# Designing a nanobody against an AlpA family regulator

The starting design is a 125-residue nanobody with no well-defined modelled position on its target, an AlpA family transcriptional regulator from Azonexus. All structures and binding effects here come from evaluating computer-built interfaces, not from measurement.

Target: MVNKEKVLAEEEKLVARQRAEARRAIVHQLLEQFSRLPNEAHVRLPVVMALYACSAATVWRNVKTGAVPVPRKFGSRVTAWNVGELRASLAA

Starting nanobody: QVQLQESGGGLVQAGGSLRLSCAASGRISGLLTMGWFRQAPGKEREFVAAIIIIIGITKYVDSVKGRFTISRDNSKNTVYLEMNSLKPEDTAVYYCGADYGPFRRGVDAEKYDYWGQGTQVTVSS

Predicted starting complex, target first:
């Protein structure tokens, strides 16, 4: 029991490090894409998570508090944020 | 893993200008916020300005808006603070900081992982 828990903890540490490295690479790519978009464009939740460096749950909580702009809906369940509004919010 | 070096501080009369530089070296990857903070004797280190390097979004404390400008070099590893219309209350040691972790709203000094040694700015009346 104790040896199995120790092995699992070490494996969890290694996986967490690799996941953190992968997440940083994805965030960098999303931010580079965002920097090239016009203000009229719209972006989906993963880009917003990268901009505010938070989880999806935190994005939605912050939409309710007003810390993140309210998104728009496009047709059948597509939710997206205006790039110009996001830029203004990050600068405030 | 990241080293920060400030330069450009000095003595200037009120109404004058200075340009601070902060060169970052070492391992730079992912989202990096660089910021300027200042600390006067007997006071806490306070936020002055920050920039999200990759996307160029800037923030300022209200007392410096319109007078100070944070900007970045094309290299993306050097940031500047142009300080115009300097006042005696701007007198402080100015520190450059870098945050290698998640972007933070309302920039808090305690959250920055890397700091330079500071450069003294003295504004005489």

Numbering runs sequentially along each chain, and residues belong to the nanobody unless marked "target". CDR1, CDR2 and CDR3 are its binding loops. Each variant is compared with the parent, the best design so far.

## Variant 1

Problem: With no reliable contacts to begin from, what do Tyr100→Ala, Phe103→Tyr and Arg105→Ile do in CDR3?

Solution: Predicted binding is essentially unchanged, and placement stays uncertain. The parent stands.

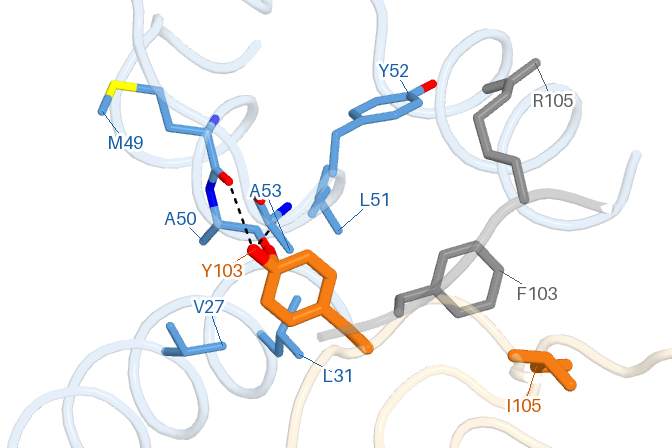
Phe103→Tyr and Arg105→Ile near target Leu31, Leu51 and Tyr52, with old side chains gray, new ones orange and target residues blue. The close-ups each come from a single predicted structure, whose polar contacts are dashed; the description keeps to bonds found in a majority of the models.

## Variant 2

Problem: How does Tyr100→Ser fare alone, replacing a ring with no established partner?

Solution: It underperforms in silico. Neither design docks reliably, so contacts cannot explain why.

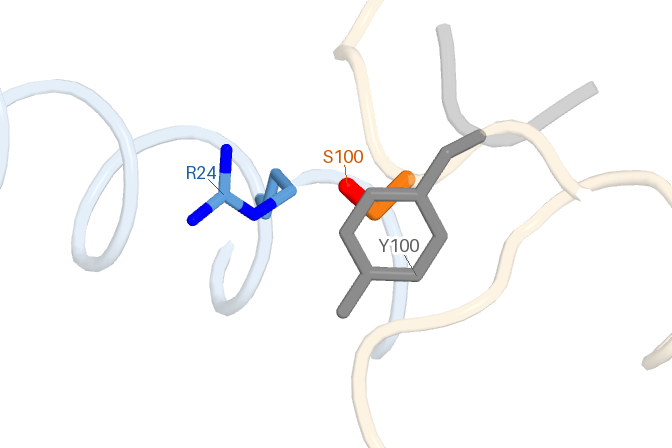
Tyr100→Ser near target Arg24.

## Variant 3

Problem: What follows from Ser29→Leu (CDR1), Ile54→Leu and Ile55→Phe (CDR2), and Tyr100→Asn, all without known contacts?

Solution: The set is expected to hurt. Despite greasier CDR1 and bulkier CDR2 side chains, no clear interface emerges.

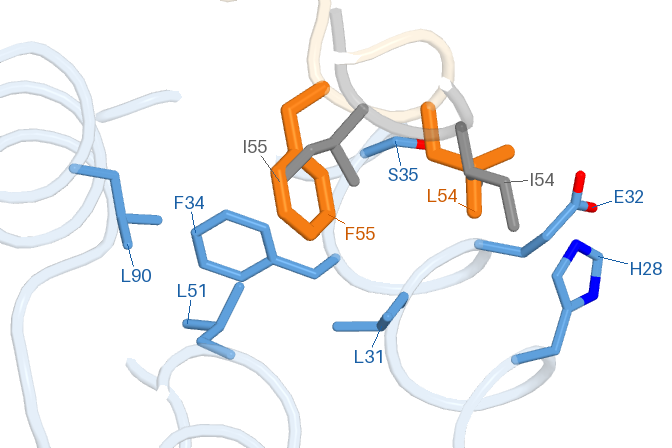
Ile54→Leu and Ile55→Phe near target Leu31, Phe34 and Leu51.

## Variant 4

Problem: What if Ile54→Glu puts a negative charge in the still unplaced CDR2?

Solution: The variant underperforms in silico. This position may prefer a nonpolar residue, though no dependable pose supports that inference.

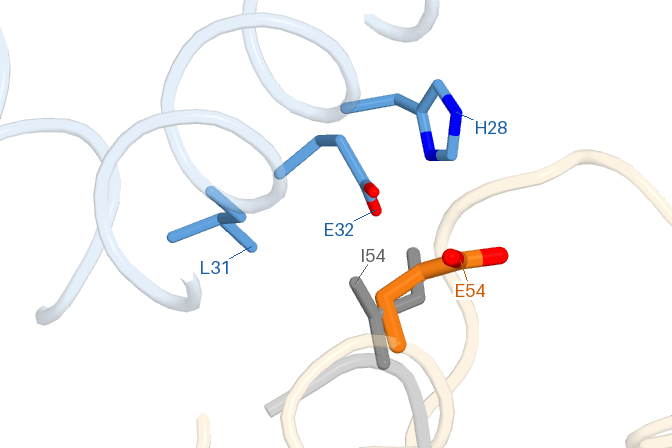
Ile54→Glu near target His28, Leu31 and Glu32.

## Variant 5

Problem: Leu31→Trp, Lys59→Phe and Arg105→Phe put a ring in each loop, where contacts are unknown. What happens?

Solution: These swaps are expected to hurt. Two positive charges go, and the added aromatic surface finds no definite site.

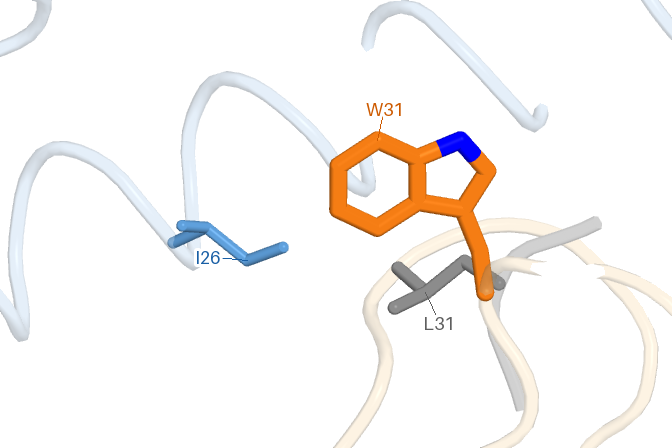
Nanobody Leu31→Trp near target Ile26, with the old binder overlaid on the new pose.

## Variant 6

Problem: How do Gly30→Thr, Tyr100→Ser, Pro102→Gly and Arg105→Ser affect the unanchored CDR1 and CDR3?

Solution: Together they underperform in silico, with docking unresolved. Trading proline for glycine may loosen CDR3, but that swap is not isolated.

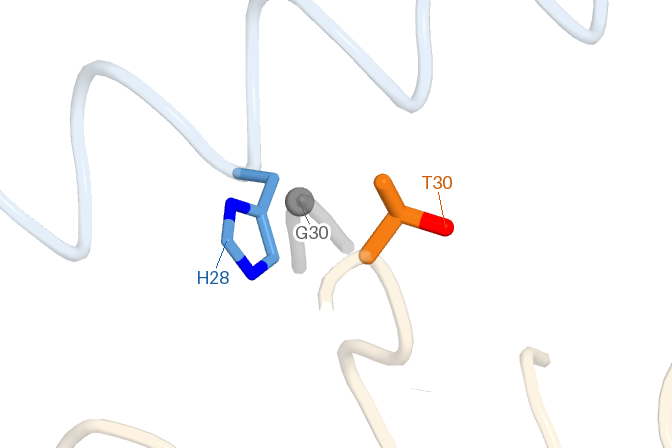
Gly30→Thr near target His28, with the old binder overlaid on the new pose.

## Variant 7

Problem: What comes of Ser29→Tyr, Ile57→Leu, Tyr100→His and Phe103→Asp, spanning all three loops at sites without assigned partners?

Solution: The combination is expected to hurt. Its placement is too uncertain to suggest a cause.

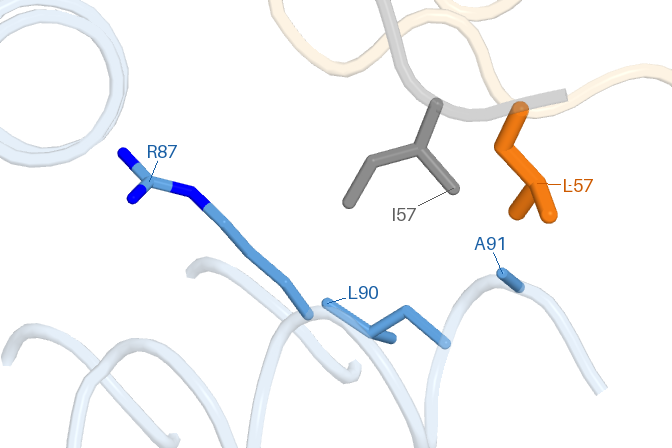
Ile57→Leu near target Arg87, Leu90 and Ala91.

## Variant 8

Problem: Ile57→Val, Tyr100→Thr and Pro102→Gly shrink three residues whose contacts are undetermined. How does that go?

Solution: This variant underperforms in silico and remains unplaced. The starting design is still the parent.

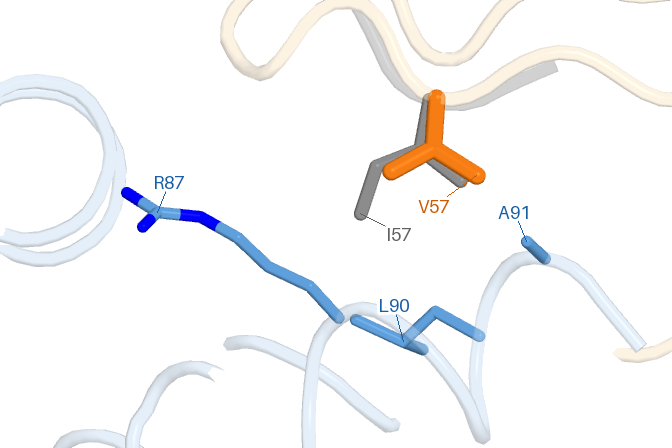
Ile57→Val near target Arg87, Leu90 and Ala91.

## Variant 9

Problem: What happens when Ile57→Val joins Tyr100→Ala and Arg105→Ile in the same unanchored parent?

Solution: The trio outperforms in silico and becomes the parent, now with a defined pose. Val57 rests against target Arg87, Leu90 and Ala91. Ile105 forms a backbone-to-backbone hydrogen bond with target Leu90, while Ala100 has no lasting contact. Each swap appears earlier in other company without a gain, so the combination may be what matters.

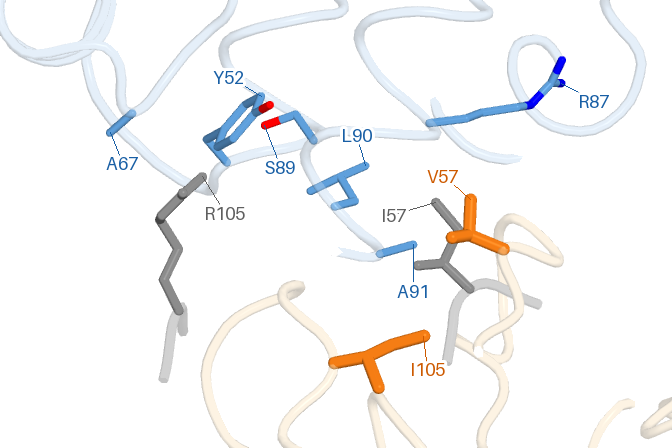
Ile57→Val and Arg105→Ile near target Arg87, Leu90 and Ala91.

## Variant 10

Problem: Arg104 in CDR3 hydrogen-bonds to the backbone of target Ala67 and Ser89. What does Arg104→Asp do?

Solution: It is expected to hurt badly, and the defined pose disappears. Short, negative aspartate probably cannot replace arginine as a donor to backbone carbonyls.

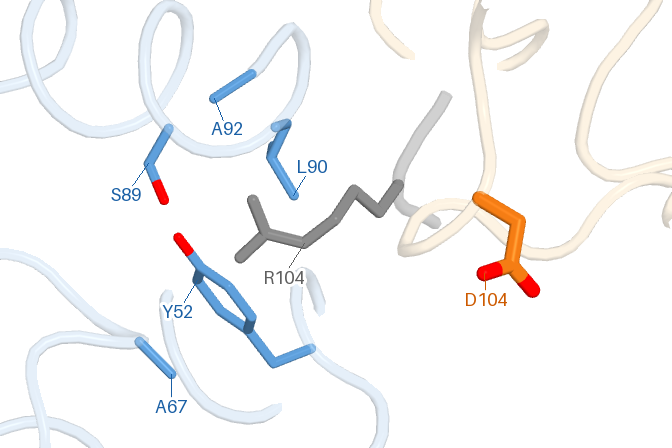
Arg104→Asp near target Ala67 and Ser89, overlaid on the parent's pose.

## Variant 11

Problem: Ile54 contacts target His28, Leu31 and Glu32; Ile55, target Leu31, Phe34 and Leu51; and Phe103, target Leu31 and Leu51. What about Ile54→Leu, Ile55→Val and Phe103→Ile?

Solution: The variant ties in silico, so the parent stays. Leu54 loses target Glu32, Ile103 loses target Leu31, and Val55 keeps its partners. Framework Arg72 gains a hydrogen bond to target Ser35. This largely hydrophobic patch seems to accept several nonpolar shapes.

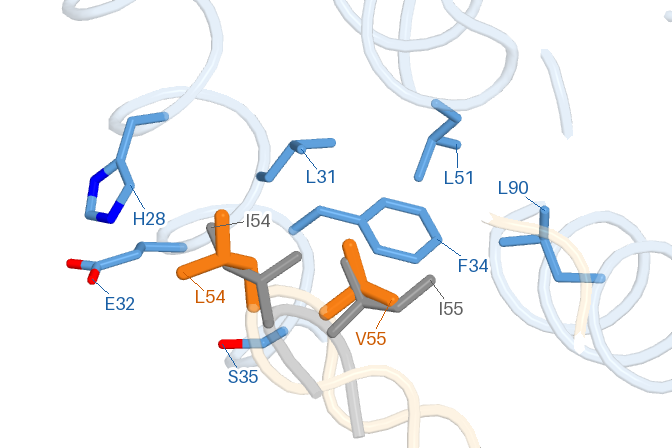
Ile54→Leu and Ile55→Val near target His28, Leu31, Phe34 and Leu51.

## Variant 12

Problem: Ile55 nestles against target Leu31, Phe34 and Leu51. What does Ile55→Leu change?

Solution: Little effect on binding is expected, and the swap is not kept. Leu55 misses target Phe34 but retains both leucines, which apparently suffices.

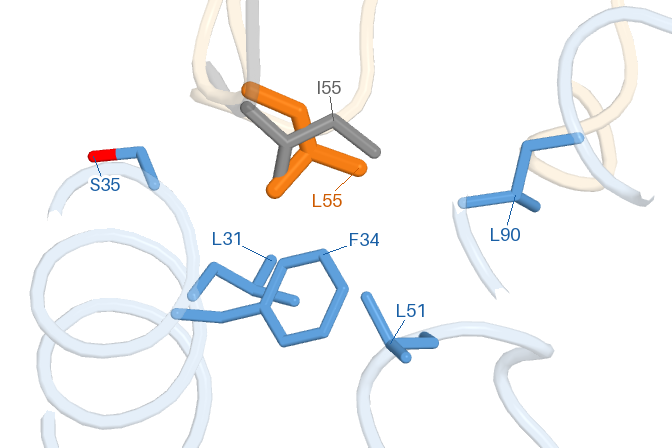
Ile55→Leu near target Leu31, Phe34 and Leu51.

## Variant 13

Problem: How does Arg104→Gln fare where arginine bonds to the backbone of target Ala67 and Ser89?

Solution: It underperforms heavily in silico, losing the clear placement. Glutamine can donate hydrogen bonds too, so arginine's reach, charge or multiple donors probably matter.

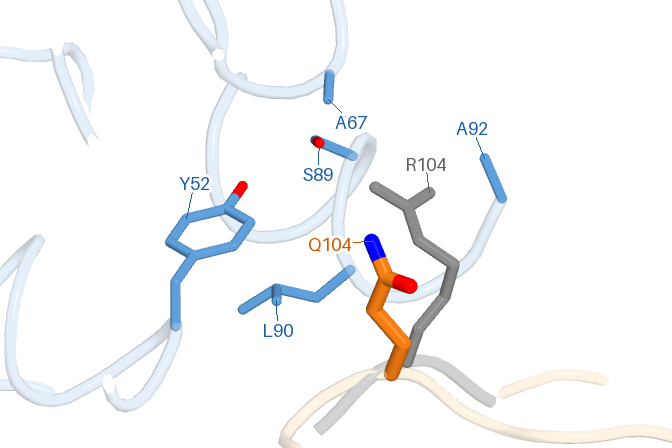
Arg104→Gln near target Ala67 and Ser89.

## Variant 14

Problem: Ile54 lies against target His28, Leu31 and Glu32. What does Ile54→Leu do alone?

Solution: The two designs are about level in silico, and Ile54 stays. Leucine keeps all three partners, suggesting that branching matters little here.

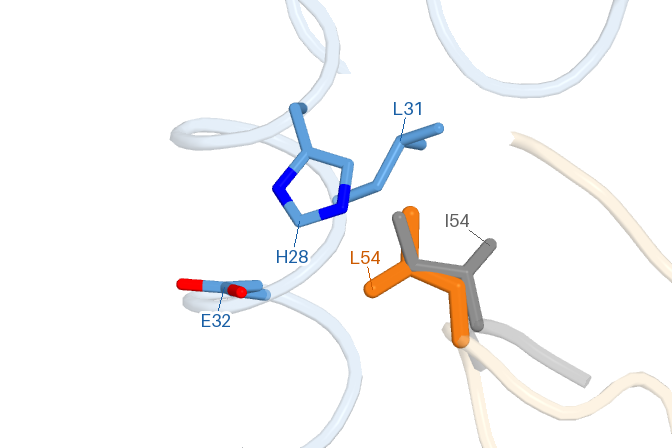
Ile54→Leu near target His28, Leu31 and Glu32.

## Variant 15

Problem: Ile55 and Phe103 share target Leu31 and Leu51, Thr58 grazes target Ala91, and Arg104 bonds to target backbone. What follows from Ile55→Leu, Thr58→Val, Phe103→Tyr and Arg104→Val?

Solution: The set is expected to hurt, and docking becomes uncertain. Ile55→Leu is tolerated alone. Losing Arg104 is a likely cause, although the drop is smaller than with either single swap there.

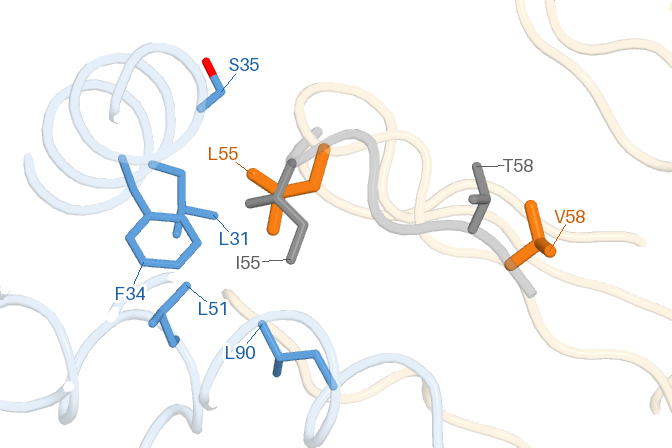
Ile55→Leu and Thr58→Val, with target Leu31, Phe34, Leu51 and Leu90.

## Variant 16

Problem: Ile54 and Phe103 flank target Leu31, while Arg104 and Ile105 hydrogen-bond to target backbone. What do Ile54→Thr, Phe103→Arg, Arg104→Gly and Ile105→Leu yield?

Solution: In silico, this variant underperforms by a wide margin, with no reliable pose. Removing Arg104 could suffice, though polar residues at the hydrophobic patch may contribute.

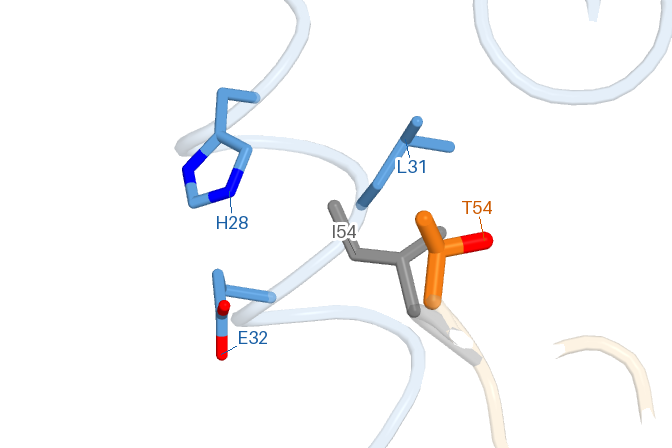
Ile54→Thr near target His28, Leu31 and Glu32, overlaid on the parent's pose.

## Variant 17

Problem: Leu32 (CDR1) and Asp99 (CDR3) lack persistent contacts, Thr58 brushes target Ala91, and Phe103 meets target Leu31 and Leu51. What about Leu32→Lys, Thr58→Ser, Asp99→Arg and Phe103→Leu?

Solution: These swaps are expected to help greatly, and all four carry forward. Each new residue has the same partners, or lack of them, as before. Ile105 gains packing against target Ala91, while Val57 loses target Leu90. Such small shifts hardly explain the gain. Added positive charge or altered loop shape may contribute, but no swap is isolated.

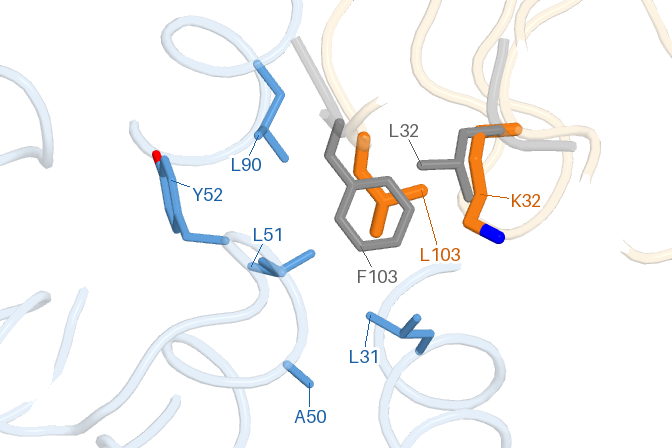
Phe103→Leu and Leu32→Lys, with target Leu31, Leu51 and Tyr52.

## Variant 18

Problem: Gly106 in CDR3 has no regular target partner. What does Gly106→Lys do?

Solution: It outperforms in silico and is kept. Lys106 makes no lasting contact either, but Arg104 picks up the hydrogen bond to target Ser89 backbone also seen in variant 9. Replacing flexible glycine may steady the loop, or the charge may act at a distance.

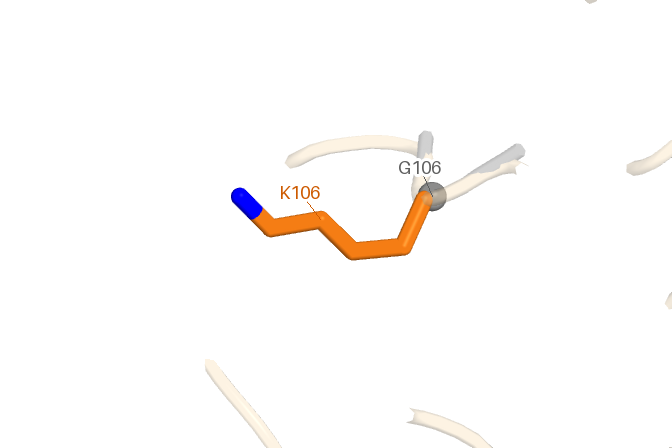
Gly106→Lys, with no target residue close enough to draw.

## What this target wants

Variant 18 is the best design, far outperforming the start in silico, with a well-defined predicted interface. It carries Leu32→Lys, Ile57→Val, Thr58→Ser, Asp99→Arg, Tyr100→Ala, Phe103→Leu, Arg105→Ile and Gly106→Lys.

Final nanobody: QVQLQESGGGLVQAGGSLRLSCAASGRISGLKTMGWFRQAPGKEREFVAAIIIIIGVSKYVDSVKGRFTISRDNSKNTVYLEMNSLKPEDTAVYYCGARAGPLRIKVDAEKYDYWGQGTQVTVSS

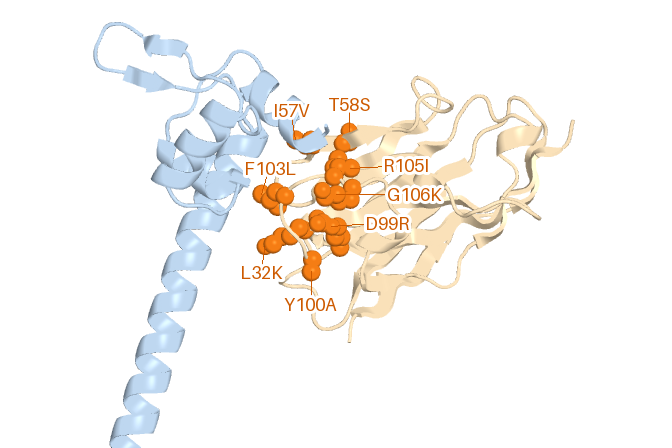
The final complex, with the target pale blue, the nanobody pale orange and side chains that differ from the start as orange spheres.

The predictions favor nonpolar side chains at 54, 55 and 103, covering the helical patch around target Leu31, Phe34 and Leu51. Isoleucine and leucine serve about equally at 54 and 55, and the best design has leucine at 103.

They also favor a grip near the target's C-terminus. Val57 packs against target Arg87 and Ala91, and Lys59 touches target Ala91 and hydrogen-bonds to its backbone. Ile105 pairs its backbone with that of target Leu90 and leans on target Ala91. Arg104 bonds to the backbone of target Ser89. Basic residues at 32, 99 and 106 accompany predicted gains without steady contacts, though only Lys106 is tested alone.

Above all, the predictions argue against replacing Arg104, since every variant that does so loses its defined pose. More tentatively, they discourage polar or charged side chains at 54 and 103.